# Mutating a minibinder against elongation factor 1-beta

The target was elongation factor 1-beta from Nitrososphaerota.

Target sequence: MARVVVVMEILPSDPSTNLNDLVERIRGKLPEGFELKGFETKPVAFGLSLVKAVFVIPEEEGAPQKLERIVNGFDEVEEVNVVAMTRL

Starting binder: SEEEELKKKYEKLKEILEKMKIAVKNGDFDRFDALLELAKENGLDDLYEELKNSKDPEIKKMYKKFYRLYVARYKYQKRLEKAFEEEEKKLQ

Predicted starting complex, target first:
């Protein structure tokens, strides 16, 4: 059935966080049907970067909230902000 | 000298940081944003690796305080944007 694209900004809790390692650990926690399609690190100020990640998830009740809970479950994540969401 | 100029930059950044803390307490985000730009011009953009990796724990702490203030400002801005969007929807 239809799937949803979620674009998410992920702000680390510490500026020394290895963002690539964090993203790969997030990928490893995704349930079936949830996919990390790609990410980039986005410089924002004075050496600070955030992750801009693109996920594809099922169009099901609660799926976006489940994705946010999984990402927010990491101690290295300070803030999660969904910046775009659209059906495929 | 190179060492004296670096010490002056660190002292200036400490002064700016204290003013940014006050601006946050007062809710003066325009002033906070201007002070952040001043910090960037006074070495924060050029020296962040040296600050972050400094052997001086006070300098490392100063960098972490800039980071925590930036995070607080970012969170507030995102909450404000979300609240504004919700009010716009109610007017439709």
């Amino acid at each position: 059935m239809a799937r949803v694209v979620v674009v998410m900004e992920i702000l680390p809790s510490d500026p020394s966080t290895n963002l690539n390692d964090l993203v790969e650990r997030i990928r490893g926690k995704l349930p079936e049907g949830f996919e990390l399609k790609g990410f980039e690190t986005k410089p924002v100020a004075f050496g600070l970067s955030l992750v801009k990640a693109v996920f594809v998830i099922p169009e099901e009740e609660g799926a976006p909230q489940k994705l946010e809970r999984i990402v927010n479950g990491f101690d290295e994540v300070e803030e999660v902000n969904v910046v775009a969401m659209t059906r495929l | 000298s190179e060492e004296e100029e670096l010490k002056k930059k660190y002292e200036k950044l400490k002064e700016i940081l204290e003013k940014m803390k006050i601006a946050v307490k007062n809710g003066d985000f325009d002033r906070f944003d201007a002070l952040l730009e001043l910090a960037k011009e006074n070495g924060l953009d050029d020296l962040y690796e040296e600050l972050k990796n400094s052997k001086d724990p006070e300098i490392k702490k100063m960098y972490k305080k800039f980071y925590r203030l930036y995070v607080a400002r970012y969170k507030y801005q995102k909450r404000l944007e979300k609240a504004f969007e919700e009010e716009e929807k109610k007017l439709q």

All structures and effects on binding described here were predicted by a model, not measured experimentally.

## Y48R/Y67M

The binder's Y48 (helix 3) and Y67 (helix 4) had no assignable contacts, because the starting design could not be docked with confidence. Replacing both tyrosines was disfavored by the calculation. The placement remained uncertain, offering no explanation, and the start stayed the parent sequence.

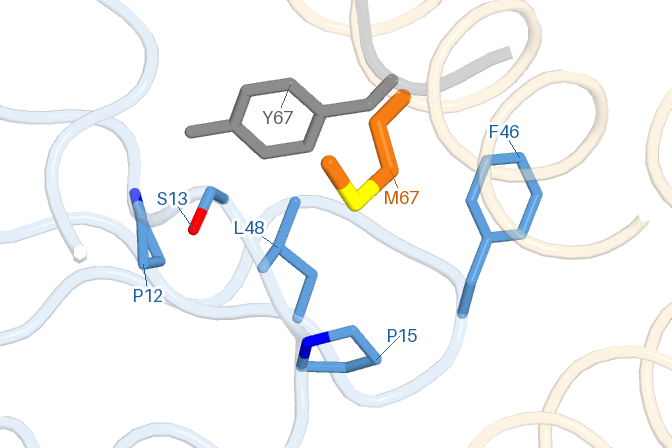
Y67M near target P12, P15, F46 and L48, with the old binder overlaid on the new pose (old side chain gray, new orange, target residues blue). Each close-up shows one of several predicted models, with close polar atoms joined by dashes; some don't hold up in repeat predictions, and the text doesn't count them.

## K75Y

K75, on helix 4, likewise had no known partner. With tyrosine there, the binder was less likely to bind, by the model. No reliable pose emerged to show why, and the lysine stayed.

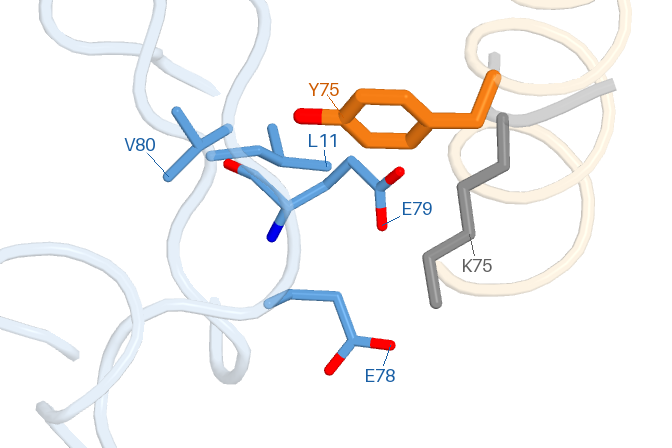
K75Y beside target L11, E78, E79 and V80.

## K25E

This mutation reversed a charge on helix 1 of the still unplaced binder. It was computed to be favorable and entered the parent sequence. The complex now had a defined pose, although E25 made no lasting target contact. The effect was presumably indirect, perhaps through the binder's own charge balance.

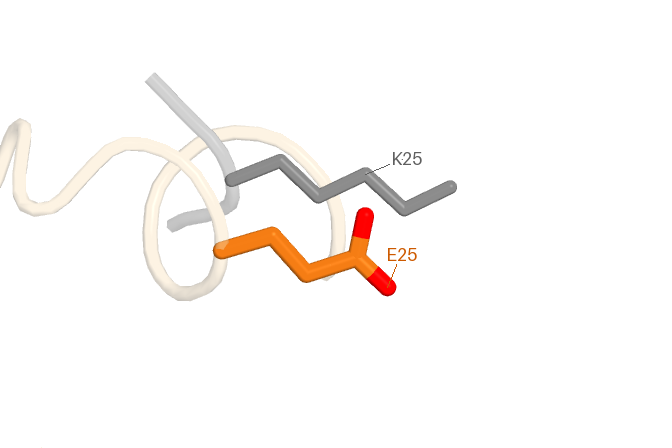
K25E, with no target residue near enough to draw.

## L44R/F66M

Binder L44 (helix 3) and F66 (helix 4) both rested against target F46. The calculation disfavored the pair of mutations, and the pose became uncertain. Losing a leucine and an aromatic ring may have spoiled the nonpolar surroundings of that phenylalanine.

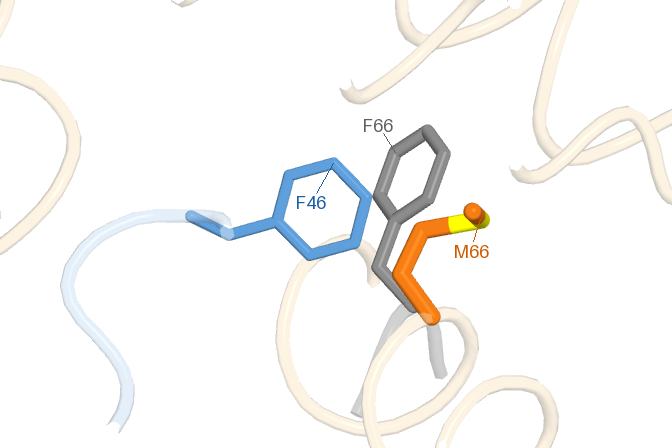
F66M next to target F46.

## L44Q/Y67R

Besides L44, this variant changed Y67, which hydrogen-bonded to the backbone of target P12 and lay against P12, D14, P15 and L48. The result was computed to be unfavorable, with no dependable pose. Arginine might be a poor substitute for a flat ring among prolines and leucine, though L44Q could also have contributed.

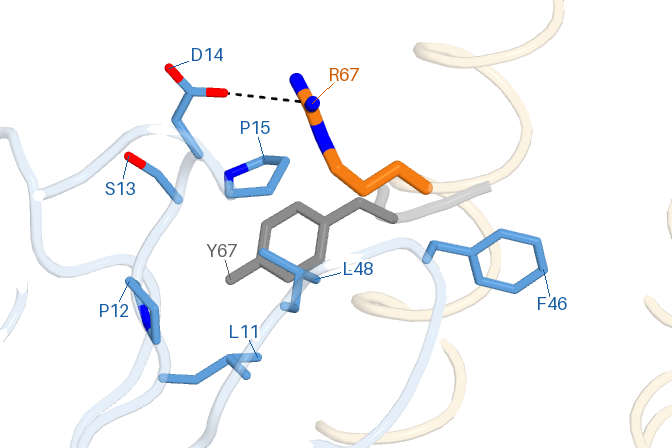
Y67R amid target L11 through P15, F46 and L48.

## D45K

Binder D45, on helix 3, only grazed target F46. By the model, lysine here made binding less likely. The docking lost its definition, which so marginal a contact did not explain.

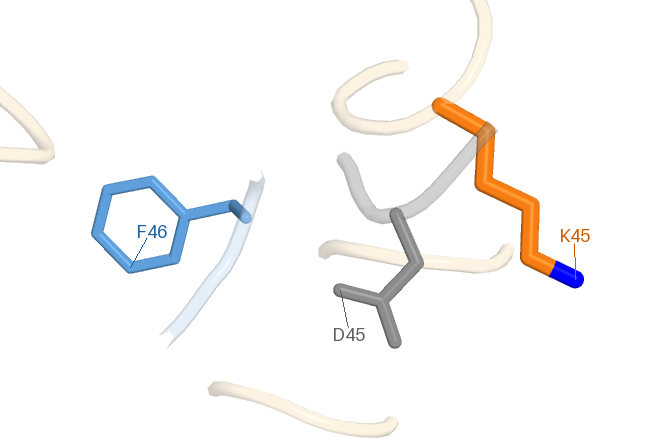
D45K near target F46, with the variant overlaid on the earlier design's pose.

## Y48V/Y67N/V71Y/K82P

Binder Y48 covered target F46 and G47, and Y67 lay along the P12–P15 stretch. On helix 4, V71 touched target L11 and K82 brushed N81. The calculation strongly disfavored this variant and gave no trustworthy pose. Lost aromatic surface, crowding at position 71 and a helix-disrupting proline were all possible causes.

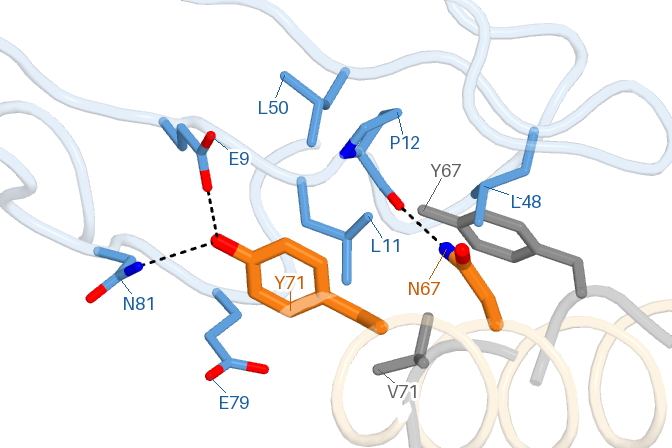
Y67N and V71Y near target E9, L11, P12 and L48.

## L44I/R68K

L44 contacted target F46, while R68 on helix 4 hydrogen-bonded to the backbone of target S13 and formed a salt bridge with E78. These conservative mutations were computed to be unfavorable, and the pose was no longer secure. Lysine keeps the charge but may not bridge both partners as arginine's broad tip can; the isoleucine's share was unknown.

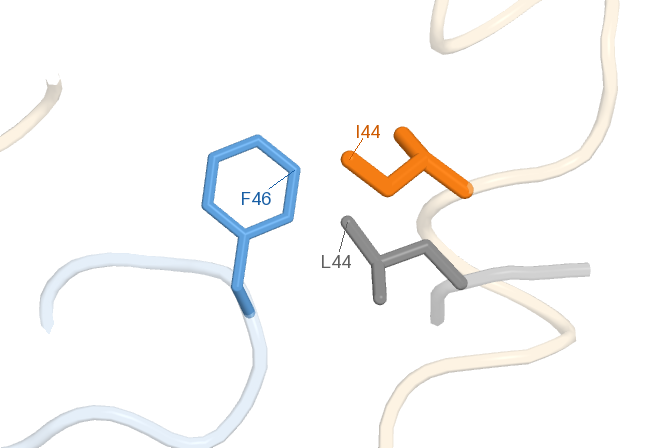
L44I beside target F46.

## L44Y/K64E

Here L44, the neighbor of target F46, changed along with K64 on helix 4, which paired with target D14 and touched P15. The variant was less likely to bind, by the model, and could not be placed reliably. Glutamate would be expected to repel D14, although the bulky tyrosine may also have mattered.

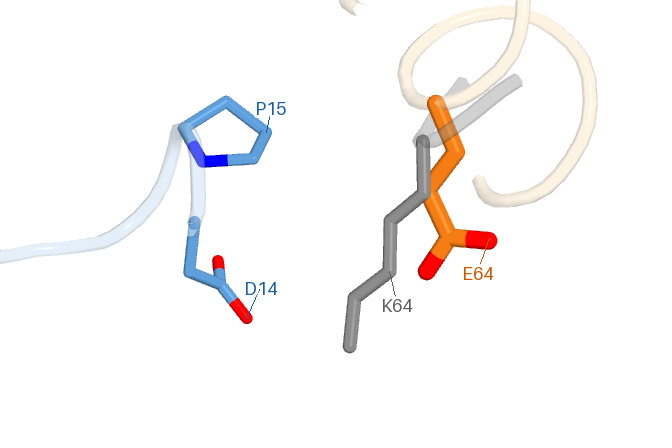
K64E facing target D14 and P15.

## L44V/Y63V/Y70L/Y74N

Three helix 4 tyrosines changed together with L44. Y63 touched target P15 and L48 and hydrogen-bonded to the F46 backbone; Y70 lay on target V44 and L48; Y74 hydrogen-bonded to target E9 and contacted L11, E79 and N81. The combination was computed to be highly unfavorable. No clear pose survived, probably because smaller side chains could not replace the rings' packing and hydrogen bonds.

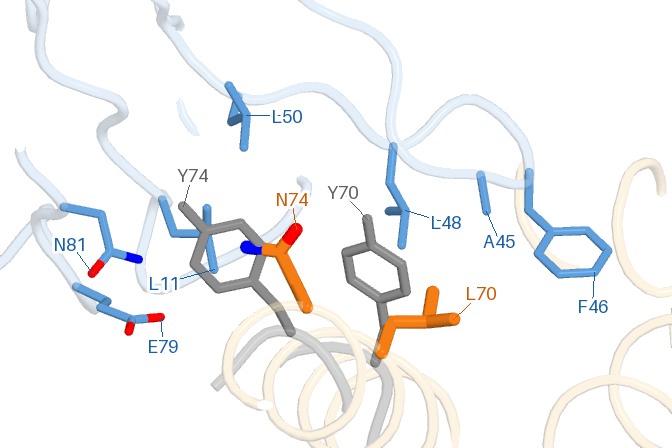
Y74N and Y70L near target L11, F46, L48, E79 and N81.

## L36F/R68E

L36 on helix 2 met target F46, and R68 linked target S13 and E78. By the model, this variant was far less likely to bind. Its placement was unresolved, but glutamate could have repelled E78 and phenylalanine could have crowded F46.

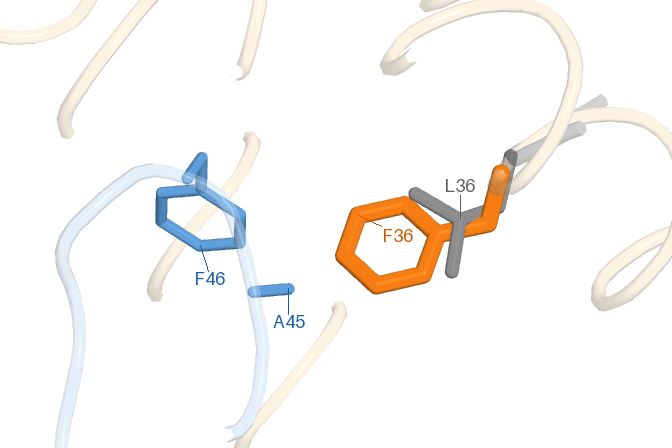
L36F alongside target A45 and F46.

## A39L/Y48L/A83I/L91N

Of these binder residues, only Y48 consistently touched the target, at F46 and G47; A39 lay on helix 2, and A83 and L91 on helix 4. The calculation favored the variant, which became the parent sequence.

The new leucine at 48 still met target F46, while the other new residues made no regular contact. Binder K40 and D45 now packed against F46, and E49 against G47. Contacts lapsed between binder L44 and target F46, Y63 and target L48, and Y67 and target P12. Repacking around F46 may have helped, but no single mutation could be credited.

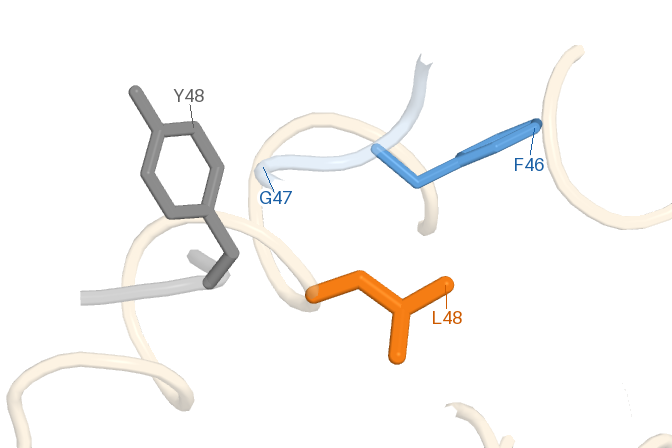
Y48L beside target F46 and G47.

## M62T/R73Y

Neither M62 nor R73, both on helix 4, engaged the target consistently. Their replacement was computed to be favorable and was carried forward. The new residues also stayed clear of the target, so contacts did not account for the gain.

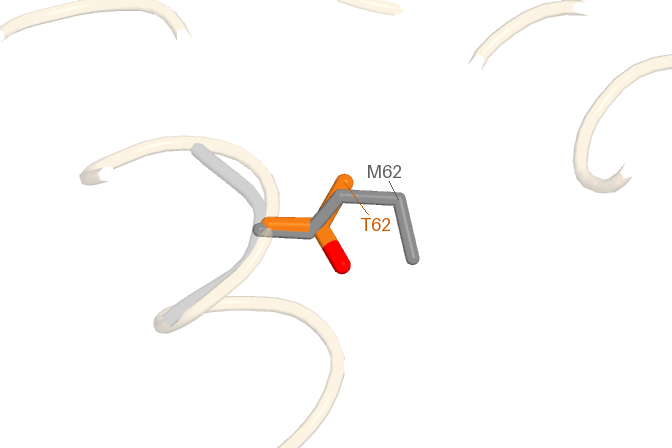
M62T, with no target residue within drawing range.

## R68E/V71F

R68 still bridged target S13 and E78, and V71 touched target L11 and E78. This pairing was disfavored by the calculation.

F71 reached target L11, S13, L48 and E78, and Y67 gained a hydrogen bond to the target's F46 backbone. However, E68 held no partner, binder L48 left target F46, and E49 left both F46 and G47. The added contacts apparently did not compensate, consistent with the earlier variants that had replaced R68.

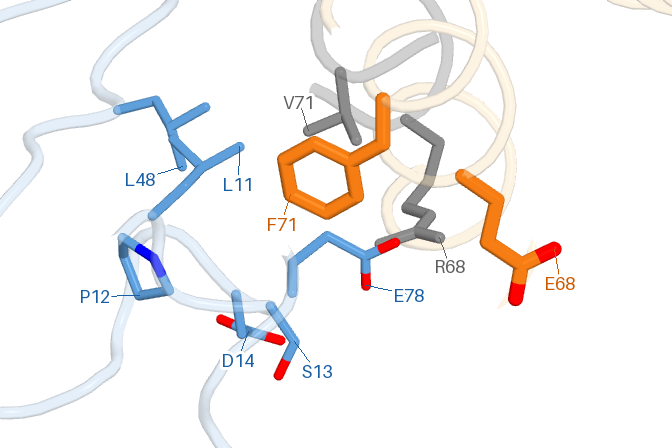
V71F and R68E near target L11, S13, L48 and E78.

## D46E/L51M

Binder D46 and L51 sat on helix 3 without persistent target contacts. The variant was more likely to bind, by the model, and became the parent sequence. Neither replacement gained a partner; any benefit may have arisen within the helix, where glutamate generally fits better than aspartate.

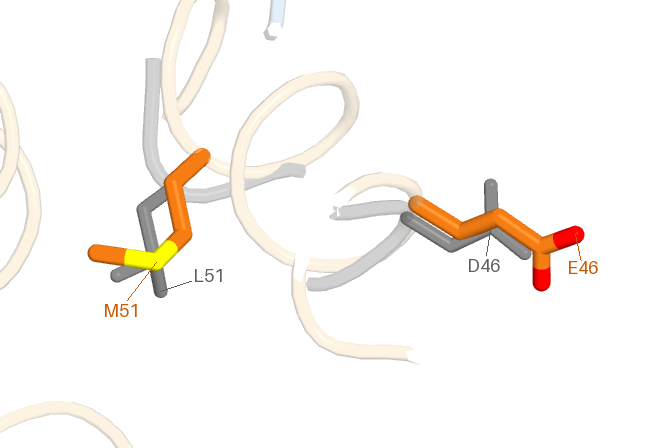
D46E and L51M, with no target residue close enough to show.

## K52E/K78H

K52 on helix 3 lay against target G47 and hydrogen-bonded to its backbone. K78 on helix 4 formed a salt bridge with target E9 and touched N81. The calculation heavily disfavored these mutations.

E52 only skimmed target P15 and G47, and H78 kept the N81 contact without the salt bridge. Glutamate cannot donate a hydrogen bond to a backbone carbonyl, and histidine is shorter than lysine and mostly neutral, so either loss could have been costly.

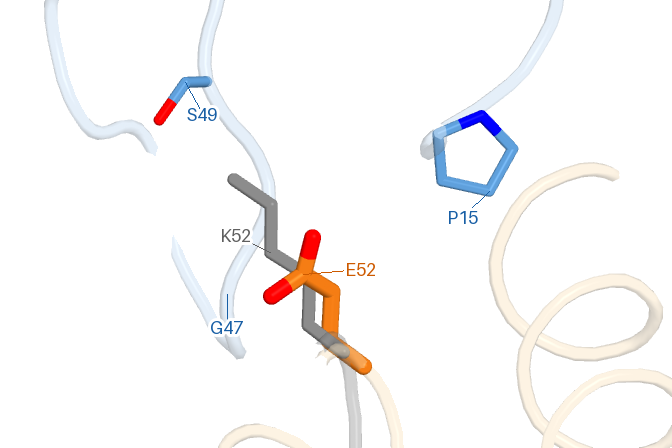
K52E near target P15, G47 and S49.

## V71I/A72P

V71 contacted target L11 and E78, whereas neighboring A72 had no regular partner. Together the mutations were computed to be favorable, and both were kept. I71 touched only E78, P72 remained off the interface, and Y74 gained packing against target E79. Proline usually strains a helix, so a local adjustment of helix 4 was conceivable, but the two effects were not separated.

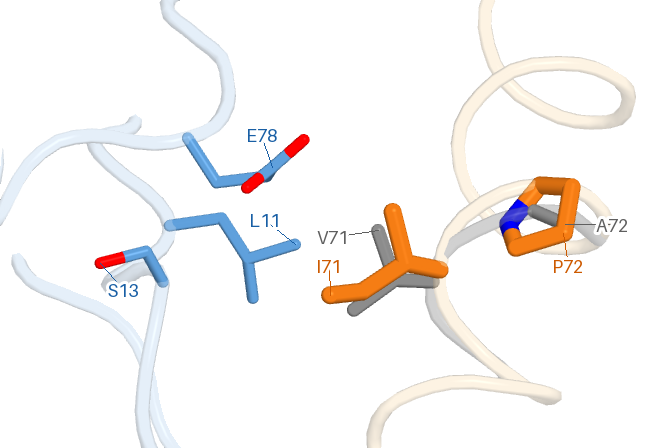
V71I and A72P near target L11, S13 and E78.

## What the target wants from a binder

The best design combined K25E, A39L, D46E, Y48L, L51M, M62T, V71I, A72P, R73Y, A83I and L91N. By the model, it was far more likely to bind than the start, and its interface was confidently predicted.

Final binder: SEEEELKKKYEKLKEILEKMKIAVENGDFDRFDALLELLKENGLDELLEEMKNSKDPEIKKTYKKFYRLYIPYYKYQKRLEKIFEEEEKKNQ

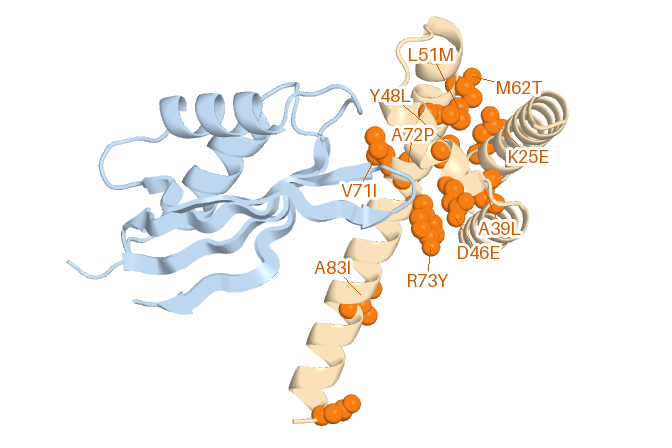
The final complex, with the target pale blue, the binder pale orange and the mutated side chains as orange spheres.

The predictions favored a largely nonpolar cradle for the target's F46 loop, built from binder L36, L39, L48, F66 and Y70 and edged by K40, D45 and E49. They also favored tyrosines along helix 4: Y63 and Y67 to combine packing with hydrogen bonds to the target backbone, and Y74 to cover target L11, L50 and E79. Position 71 appeared to suit a branched aliphatic side chain.

Positive residues answered the target's acids, with binder K64 pairing with D14, R68 and K75 with E78, and K78 with E9. Binder K52 hydrogen-bonded to target G47 and S49.

The calculations argued against acids at binder positions 52, 64 and 68, smaller replacements for the helix 4 tyrosines, aromatics at 71 or 75, lysine at 45, and replacing L44. Apart from K75Y and D45K, these cautions came from combined mutations, so they remain inferences about the individual positions.